# An antibody Fv against a Luteolibacter DUF3634 family protein

The surface this binder covers has two main parts: a largely hydrophobic stretch at the target's N-terminus, running into a short helix, and a more polar patch of strand and loop. The target is a DUF3634 family protein from Luteolibacter, possibly a single domain of it. All structures and binding effects described here are computed, and none has been measured.

Target sequence: MLWFLKLTSALVLVIREGRLEVAKGNLPAHSRRAVEELLAGASVRDATLHTDGSGRIHFSRQVPRDLHQRLRNVLAST

Starting Fv: VH: EVQLQQSGPELVKPGASVKISCKASGYTSTNNTFNWMKQSPEKSLEWIGEIYLNTGKTTDNQKFKAKATLTVDKSSSTAYMQLKSLTSEDSAVYYCARDDSPYWGQGTSVTVSS VL: DIVLTQSPASLAVSLGQRATISCRASESVDYDGFSTLQWYQQKPGQPPKVLIYAGSKLFSGVPARFSGSGSGTDFSLNIHPVEEDDIAMYFCQQAFSNPATFGGGTKLEIK

The predicted pose of the binder on its target:
């Protein structure tokens, strides 16, 4: 799944075993904390989020749809 | 930019093993995967698996799980693939690629001759 | 496994004309509007190189005469105008699920 995401994205976030990793790009500490809280509240264990060339955020299927806009809002303020 | 240099051609007998290397140089980071591909003489491409440089964790194509073993040396930014119990069906060119580079390694030809 | 079926297997195109190569996936390779579909060019004796990523996005340094379109299960690579340097094999590749898979390839020739 991650193949080529780092090639084409400004930001790549990976959740592994419930832990957030910034695989590419920068995420300020307050934004990191907010993302971690949203995903932990939904018990997301493994997932991927990434930006495309237009800045739009894409979510892997493990991220519940009802979190998408909240995550967009957190990441847009970076 | 990342450049990938693979080890040289291998001519081996059936039943033997080979270990192919792929060294990354240039601008690199540690949170990257190496991917391995097989290209058969008829030009078909198959993904073998990926390995994380910083942890050594793998994701394998089940088809190749018994055939290929992936390892890394983090300090040298080098990935390895060992192919075992070689048969003529393993004769191919093997490529490596990283998730942060559009450029594949130059390829390693493996020829299994009886 | 997601099967990628390329067509045609071979095509011959006159210089300056349009070449169209199709890639059909056995199931969608998109998530959240993002296509995990790449196109590669491979010239004899060389490794493949990326032309198109995310279904339609041109990789840096690739001539604008290459373009990709499509989404979901149906994708196309277009080359217009075809030049002699475009004689090569072309592959599609999906990275949606394990294992990543490739199309069978399309050979482009100049007639």
């Amino acid at each position: 799944m991650l193949w080529f995401l780092k090639l084409t994205s400004a930001l790549v976030l990976v959740i592994r075993e419930g832990r957030l990793e910034v695989a590419k790009g920068n995420l300020p500490a307050h934004s990191r904390r907010a993302v971690e809280e949203l995903l932990a509240g939904a018990s997301v264990r493994d997932a991927t989020l990434h930006t495309d060339g237009s800045g739009r955020i894409h979510f892997s299927r493990q991220v519940p749809r009802d979190l998408h806009q909240r995550l967009r809002n957190v990441l847009a303020s970076t | 930019e990342v450049q990938l240099q693979q080890s040289g051609p291998e001519l081996v007998k059936p039943g033997a093993s080979v270990k192919i290397s792929c060294k990354a140089s240039g601008y690199t980071s540690t949170n990257n995967t190496f991917n391995w591909m097989k290209q058969s003489p008829e030009k078909s491409l198959e993904w073998i698996g990926e390995i994380y440089l910083n942890t050594g964790k793998t994701t394998d194509n089940q088809k190749f799980k018994a055939k290929a073993t992936l390892t890394v040396d983090k300090s040298s930014s080098t990935a390895y693939m060992q192919l075992k119990s070689l048969t003529s069906e393993d004769s191919a060119v093997y490529y490596c690629a990283r998730d942060d580079s559009p450029y594949w390694g130059q390829g390693t030809s493996v020829t299994v001759s009886s | 496994d997601i099967v990628l079926t390329q067509s045609p297997a071979s095509l011959a195109v006159s210089l300056g004309q349009r070449a169209t190569i199709s890639c059909r996936a056995s199931e969608s390779v998109d998530y959240d509007g993002f296509s995990t579909l790449q196109w590669y060019q491979q010239k004899p004796g060389q490794p493949p190189k990326v032309l198109i990523y995310a279904g339609s996005k041109l990789f840096s340094g690739v001539p604008a005469r290459f373009s990709g379109s499509g989404s979901g299960t149906d994708f196309s690579l277009n080359i217009h105008p075809v030049e002699e340097d475009d004689i090569a094999m072309y592959f599609c590749q999906q990275a949606f699920s394990n294992p990543a898979t490739f199309g069978g390839g399309t050979k482009l020739e100049i007639k």

Binder residues carry the prefix H: for the heavy chain or L: for the light chain, and target residues have no prefix. Numbering is sequential along each chain, not by an antibody scheme. Each trial is made on the reference, the best design so far, and compared with it.

At the start, H:N35, H:M37 and H:W47 gather around W3, while L:Q38 and L:Y40 meet F4. H:D99 forms a salt bridge with K6, and CDR-L1 lies across H50 and H58 to S60.

## Trial 1: H:D100M

If H:D100M were adopted, would it be worth keeping? No, predicted binding declines. H:D100, in CDR-H3, only grazes L7, and the methionine variant cannot be placed reliably on the target. Methionine might seem a good partner for leucine, but the aspartate may matter more for the shape of this short loop.

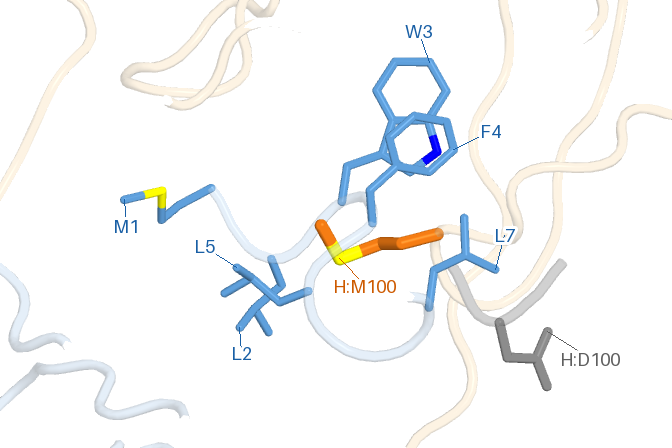
H:D100M, laid onto the earlier pose near M1 to L5 and L7, with the old side chain gray, the new one orange and target residues blue. These views use one predicted model apiece and draw its polar contacts as dashes; only those that persist from model to model count as bonds in the text.

## Trial 2: L:F34Y

If I introduce L:F34Y, does predicted binding go down? No, it goes up. In CDR-L1, phenylalanine rests against L5, H50 and H58. Tyrosine keeps both histidines and trades L5 for D52, while L:D32 gains a salt bridge with R72. A ring with a polar tip plausibly suits this partly polar patch. L:F34Y is carried forward.

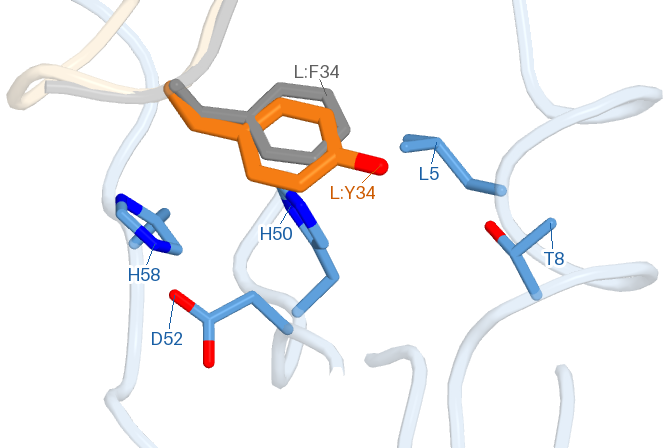
L:F34Y with L5, T8, H50, D52 and H58.

## Trial 3: H:S29F

Should I expect H:S29F to boost binding? No, expect a large decline. H:S29, in CDR-H1, has no lasting contact with the target, and the variant yields no trustworthy placement. The contacts do not explain this result.

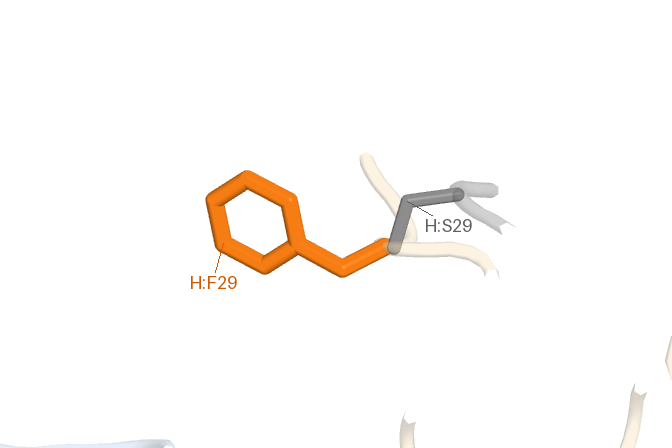
H:S29F, laid onto the earlier pose, with no target residue close enough to draw.

## Trial 4: L:A100L

What does L:A100L do to binding? It is predicted to impair it. The CDR-L3 alanine just brushes M1, whereas leucine presses against W3. Elsewhere, L:D32 gains a hydrogen bond to the F59 backbone but loses its salt bridge with R72, and L:Y34 leaves D52. The extra bulk may shift the light chain at a cost greater than the new contact repays.

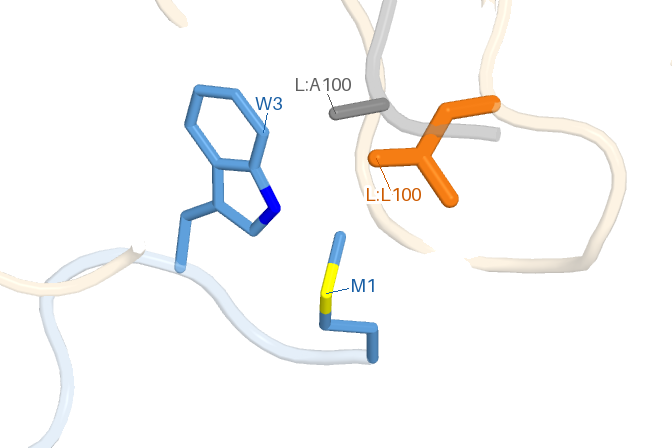
L:A100L with M1 and W3.

## Trial 5: H:P102T

Does H:P102T hurt predicted binding? Yes, it does. At this CDR-H3 position, proline and threonine both make only glancing contact with L7. H:N31 gains contact with A23 and L:F59 with T8, but L:Y31 loses its hydrogen bond to H50. Proline restricts the backbone, so its value may lie in holding the loop steady.

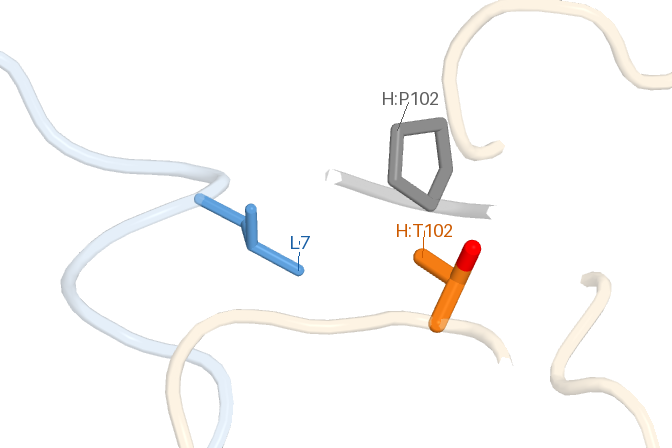
H:P102T beside L7.

## Trial 6: H:N35H/L:Y34E

Following H:N35H/L:Y34E, how does the binder compare with the reference? It is predicted to bind worse. Histidine at H:35 lies against W3, as asparagine does. Glutamate at L:34 keeps H58, but gives up H50 and brings a negative charge close to D52. L:Y31 and L:D32 exchange their bonds to H50 and R72 for hydrogen bonds to the S60 and F59 backbone. Charge repulsion is a plausible cause, though neither mutation is tested alone.

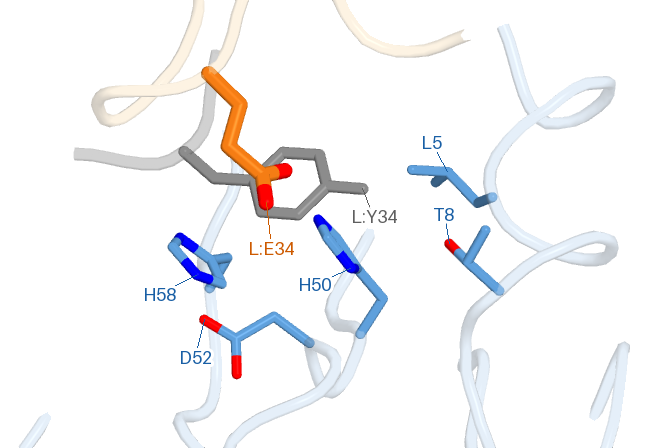
L:Y34E with L5, T8, H50, D52 and H58.

## Trial 7: H:P102V/L:D32Q

Would H:P102V/L:D32Q be worth adopting? No, predicted binding declines sharply. In the reference, H:P102 skims L7, while L:D32 hydrogen-bonds to H58 through its backbone and pairs with R72. No dependable complex emerges for the variant. Glutamine cannot form that salt bridge and valine lacks proline's rigidity, so either mutation, or both, could be responsible.

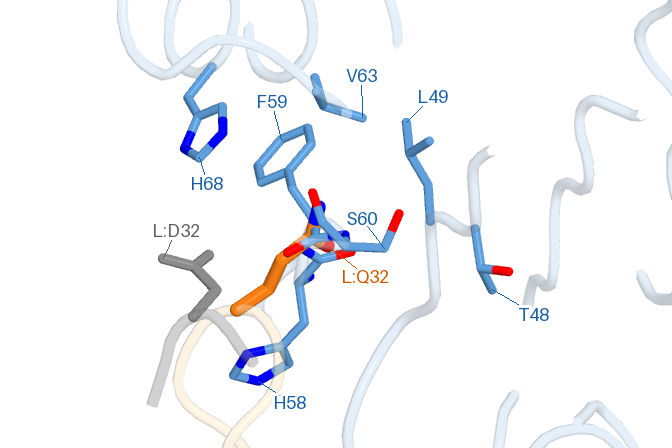
L:D32Q, laid onto the earlier pose, with T48, L49, H58 to S60, V63 and H68.

## Trial 8: L:Y34H

If I introduce L:Y34H, does predicted binding go down? Yes, it drops steeply. Tyrosine spans H50, D52 and H58, while the histidine variant has no convincing bound arrangement. Histidine is aromatic too, but smaller and more polar. Taken with the phenylalanine and glutamate variants, this suggests a preference for a larger, less polar ring.

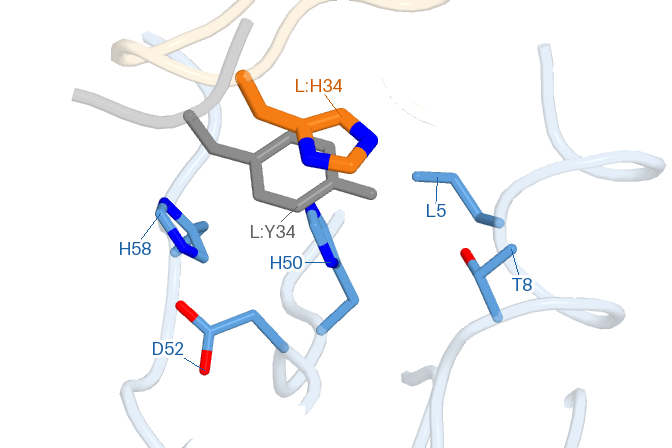
L:Y34H with L5, T8, H50, D52 and H58.

## Trial 9: L:T36W

Should I expect L:T36W to boost binding? Yes, a boost is predicted. The CDR-L1 threonine makes no steady contact, but tryptophan reaches both L5 and H50, probably filling space between the N-terminal helix and the strand.

The wider interface shifts too. L:Y31 leaves H50 and gains R61, and L:Y34 loses D52. In CDR-H2, H:Y52 meets R16 and H:K57 forms a salt bridge with E17. L:T36W joins L:F34Y in the reference.

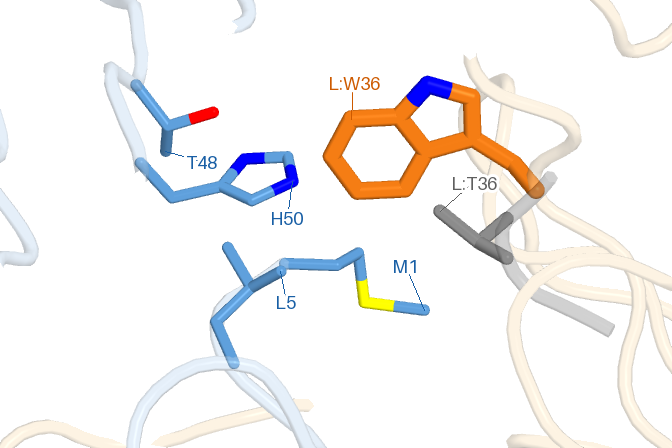
L:T36W with M1, L5, T48 and H50.

## Trial 10: L:D30S/L:F96D

What does L:D30S/L:F96D do to binding? It enhances predicted binding. L:D30, in CDR-L1, has no stable partner, whereas serine there hydrogen-bonds to R61 through its backbone. In CDR-L3, L:F96 leans on R61, and aspartate keeps that contact while adding a salt bridge. L:A100 also gains contact with W3.

The pair in effect moves a negative charge to where it can meet the arginine. That is a likely source of the gain, but the credit cannot be divided between the mutations. Both are carried forward.

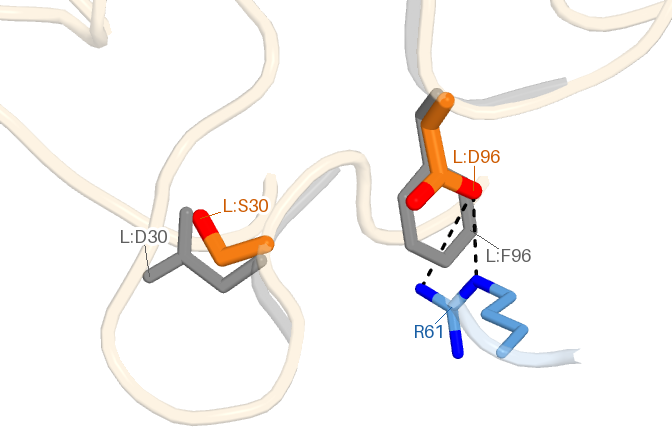
L:D30S/L:F96D around R61.

## Trial 11: H:S29F

Does H:S29F hurt binding on this reference? No, predicted binding is essentially unchanged. Neither serine nor phenylalanine engages the target consistently. The same mutation fares very poorly in trial 3, so its effect seems to depend on the rest of the design, in a way the contacts do not reveal.

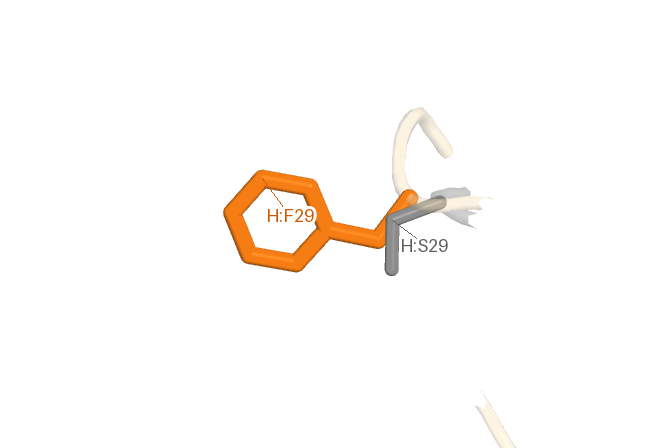
H:S29F, with no target residue near enough to draw.

## Trial 12: L:Y31R

Following L:Y31R, how does the binder compare with the reference? It is expected to bind worse. The CDR-L1 tyrosine nestles against F59, S60, R61 and H68. Arginine hydrogen-bonds to the F59 backbone and still touches R61, but puts like charges close together. The hydrogen bonds from L:S30 to R61 and from L:D32 to F59 disappear. Both the missing ring and the repulsion may contribute.

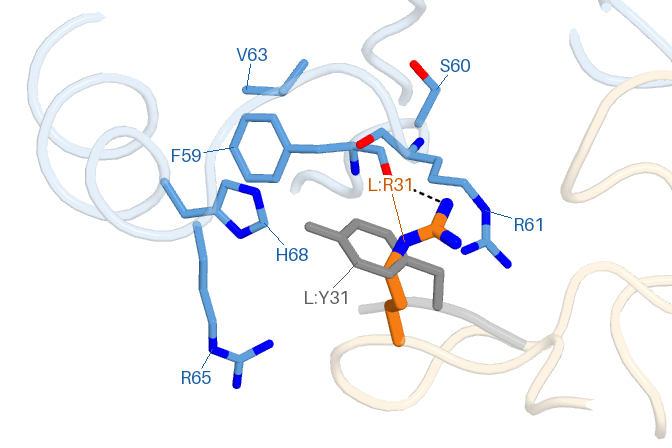
L:Y31R with F59, S60, R61, V63, R65 and H68.

## Trial 13: L:A100V

Would L:A100V be worth keeping? Not especially, as predicted binding barely changes. Alanine now contacts M1 and W3. Valine retains only M1, while L:F59 picks up T8. Together with the leucine result on an earlier reference, this suggests that extra bulk here buys nothing. Alanine stays.

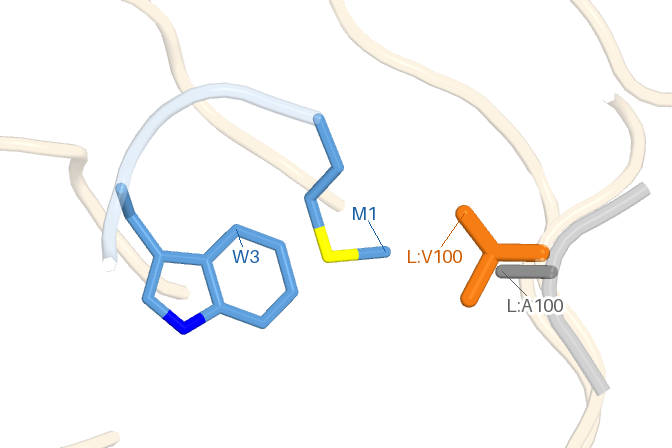
L:A100V with M1 and W3.

## Trial 14: H:T33V

If I introduce H:T33V, does predicted binding go down? No, it holds steady. The CDR-H1 threonine has no persistent contact, and the similarly sized valine only brushes L2. Swapping a hydroxyl for a methyl probably buries too little surface to matter, and the reference is unchanged.

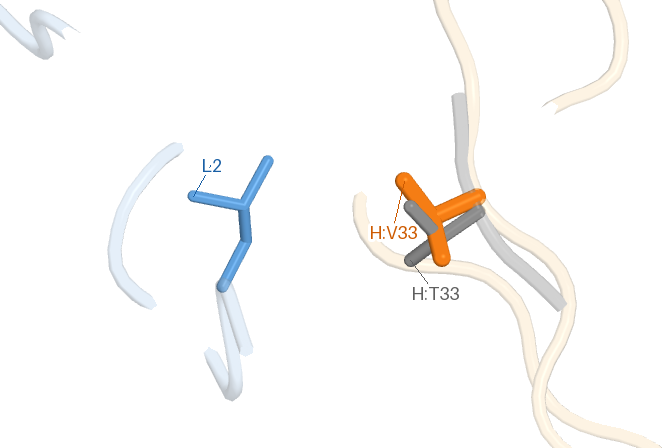
H:T33V beside L2.

## Trial 15: H:S29F/H:K57I

Should I expect H:S29F/H:K57I to boost binding? No, expect little change. H:29 again stays clear of the target. Isoleucine at H:57 gives up the salt bridge with E17 for a faint contact with R16, and H:N31 gains a hydrogen bond to E21. Since H:S29F alone is neutral on this reference, the salt bridge appears dispensable, or its loss is offset. Neither mutation is kept.

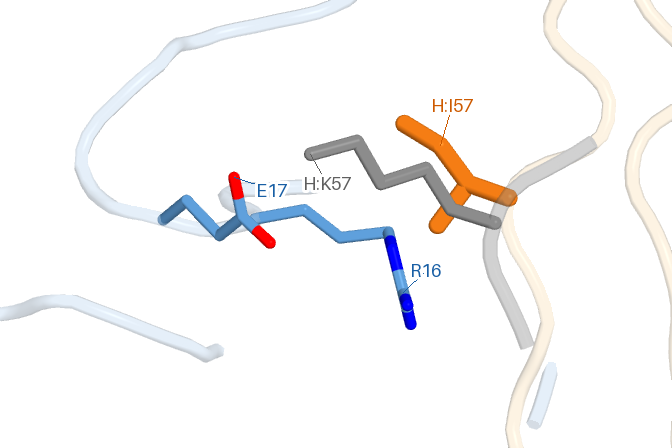
H:K57I with R16 and E17.

## Trial 16: L:Y31S

What does L:Y31S do to binding? It impairs it in the prediction. Serine keeps R61 but loses the tyrosine's contacts with F59, S60 and H68. L:D32 gains contact with H68, while L:S30 loses its backbone hydrogen bond to R61. Serine brings no charge, so the decline shared with arginine points to the value of the ring itself.

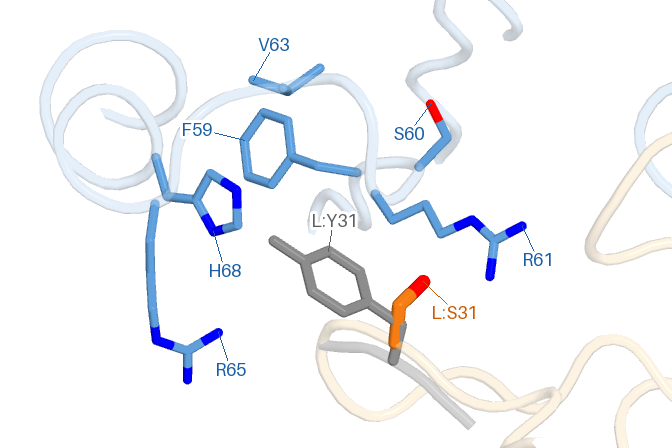
L:Y31S with F59, S60, R61, V63, R65 and H68.

## Trial 17: H:S101N

Does H:S101N hurt predicted binding? No, it stays about the same. Serine and asparagine in this CDR-H3 position both lie at the fringe of L7, and L:F59 gains contact with T8. Neither polar side chain offers much to a leucine, so serine remains.

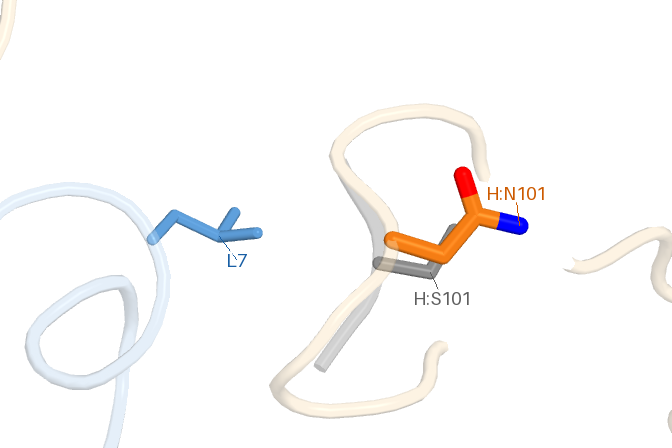
H:S101N beside L7.

## Trial 18: H:D99F

Following H:D99F, how does the binder compare with the reference? It is predicted to bind far worse. The CDR-H3 aspartate sits against L2 and K6 and forms a salt bridge with the lysine. Phenylalanine replaces these with a contact to W3, and H:P102 loses L7. Even amid hydrophobic neighbors, K6 seems to need an acidic partner, and the bulky ring may also displace the loop.

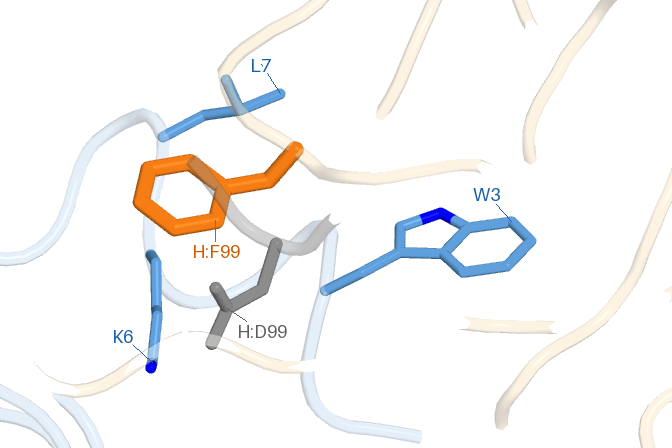
H:D99F with W3, K6 and L7, the old binder laid onto the new pose.

## The resulting design

The best design is the reference from trial 10, carrying L:D30S/L:F34Y/L:T36W/L:F96D on an unchanged heavy chain. It is predicted to bind far better than the starting Fv, with moderate confidence in the modelled interface.

Final Fv: VH: EVQLQQSGPELVKPGASVKISCKASGYTSTNNTFNWMKQSPEKSLEWIGEIYLNTGKTTDNQKFKAKATLTVDKSSSTAYMQLKSLTSEDSAVYYCARDDSPYWGQGTSVTVSS VL: DIVLTQSPASLAVSLGQRATISCRASESVSYDGYSWLQWYQQKPGQPPKVLIYAGSKLFSGVPARFSGSGSGTDFSLNIHPVEEDDIAMYFCQQADSNPATFGGGTKLEIK

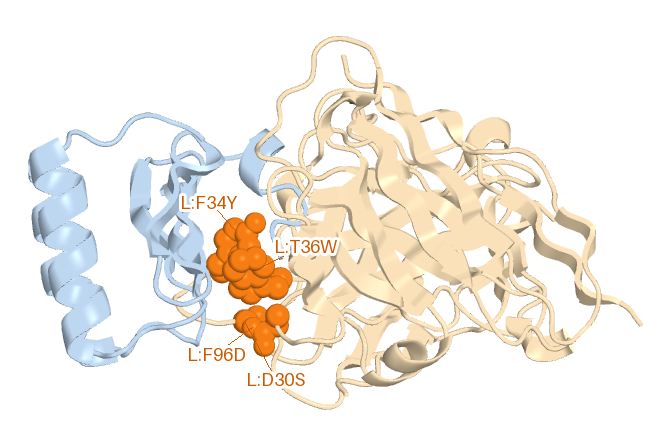
The whole final complex, with the target pale blue, the binder pale orange and the side chains that differ from the start as orange spheres.

## What this target wants from a binder

The predictions favor a mostly hydrophobic cradle for the target's N-terminus. H:M37, H:W47, L:Q93, L:A95 and a small L:A100 surround W3, while L:Q38, L:Y40 and L:V50 hold F4, although most of these positions are untested. Beside L7, the predictions favor keeping H:D100 and H:P102, perhaps for loop shape.

They also favor large aromatics in CDR-L1: tryptophan at L:36 against L5 and H50, tyrosine at L:34 against H50 and H58, and tyrosine at L:31 against F59 to R61 and H68.

The target's basic residues are best met by aspartates, with H:D99 at K6, L:D32 at R56 and R72, and L:D96 at R61, supported by the L:S30 backbone. The evidence is most direct for H:D99, since the others change only in paired mutations.

The predictions argue against positive charge beside R61, negative charge beside D52, smaller replacements for the CDR-L1 rings, leucine at L:100 and a bulky hydrophobe in place of the partner of K6. The substitutions tried at H:29, H:33, H:57 and H:101 offer no predicted gain.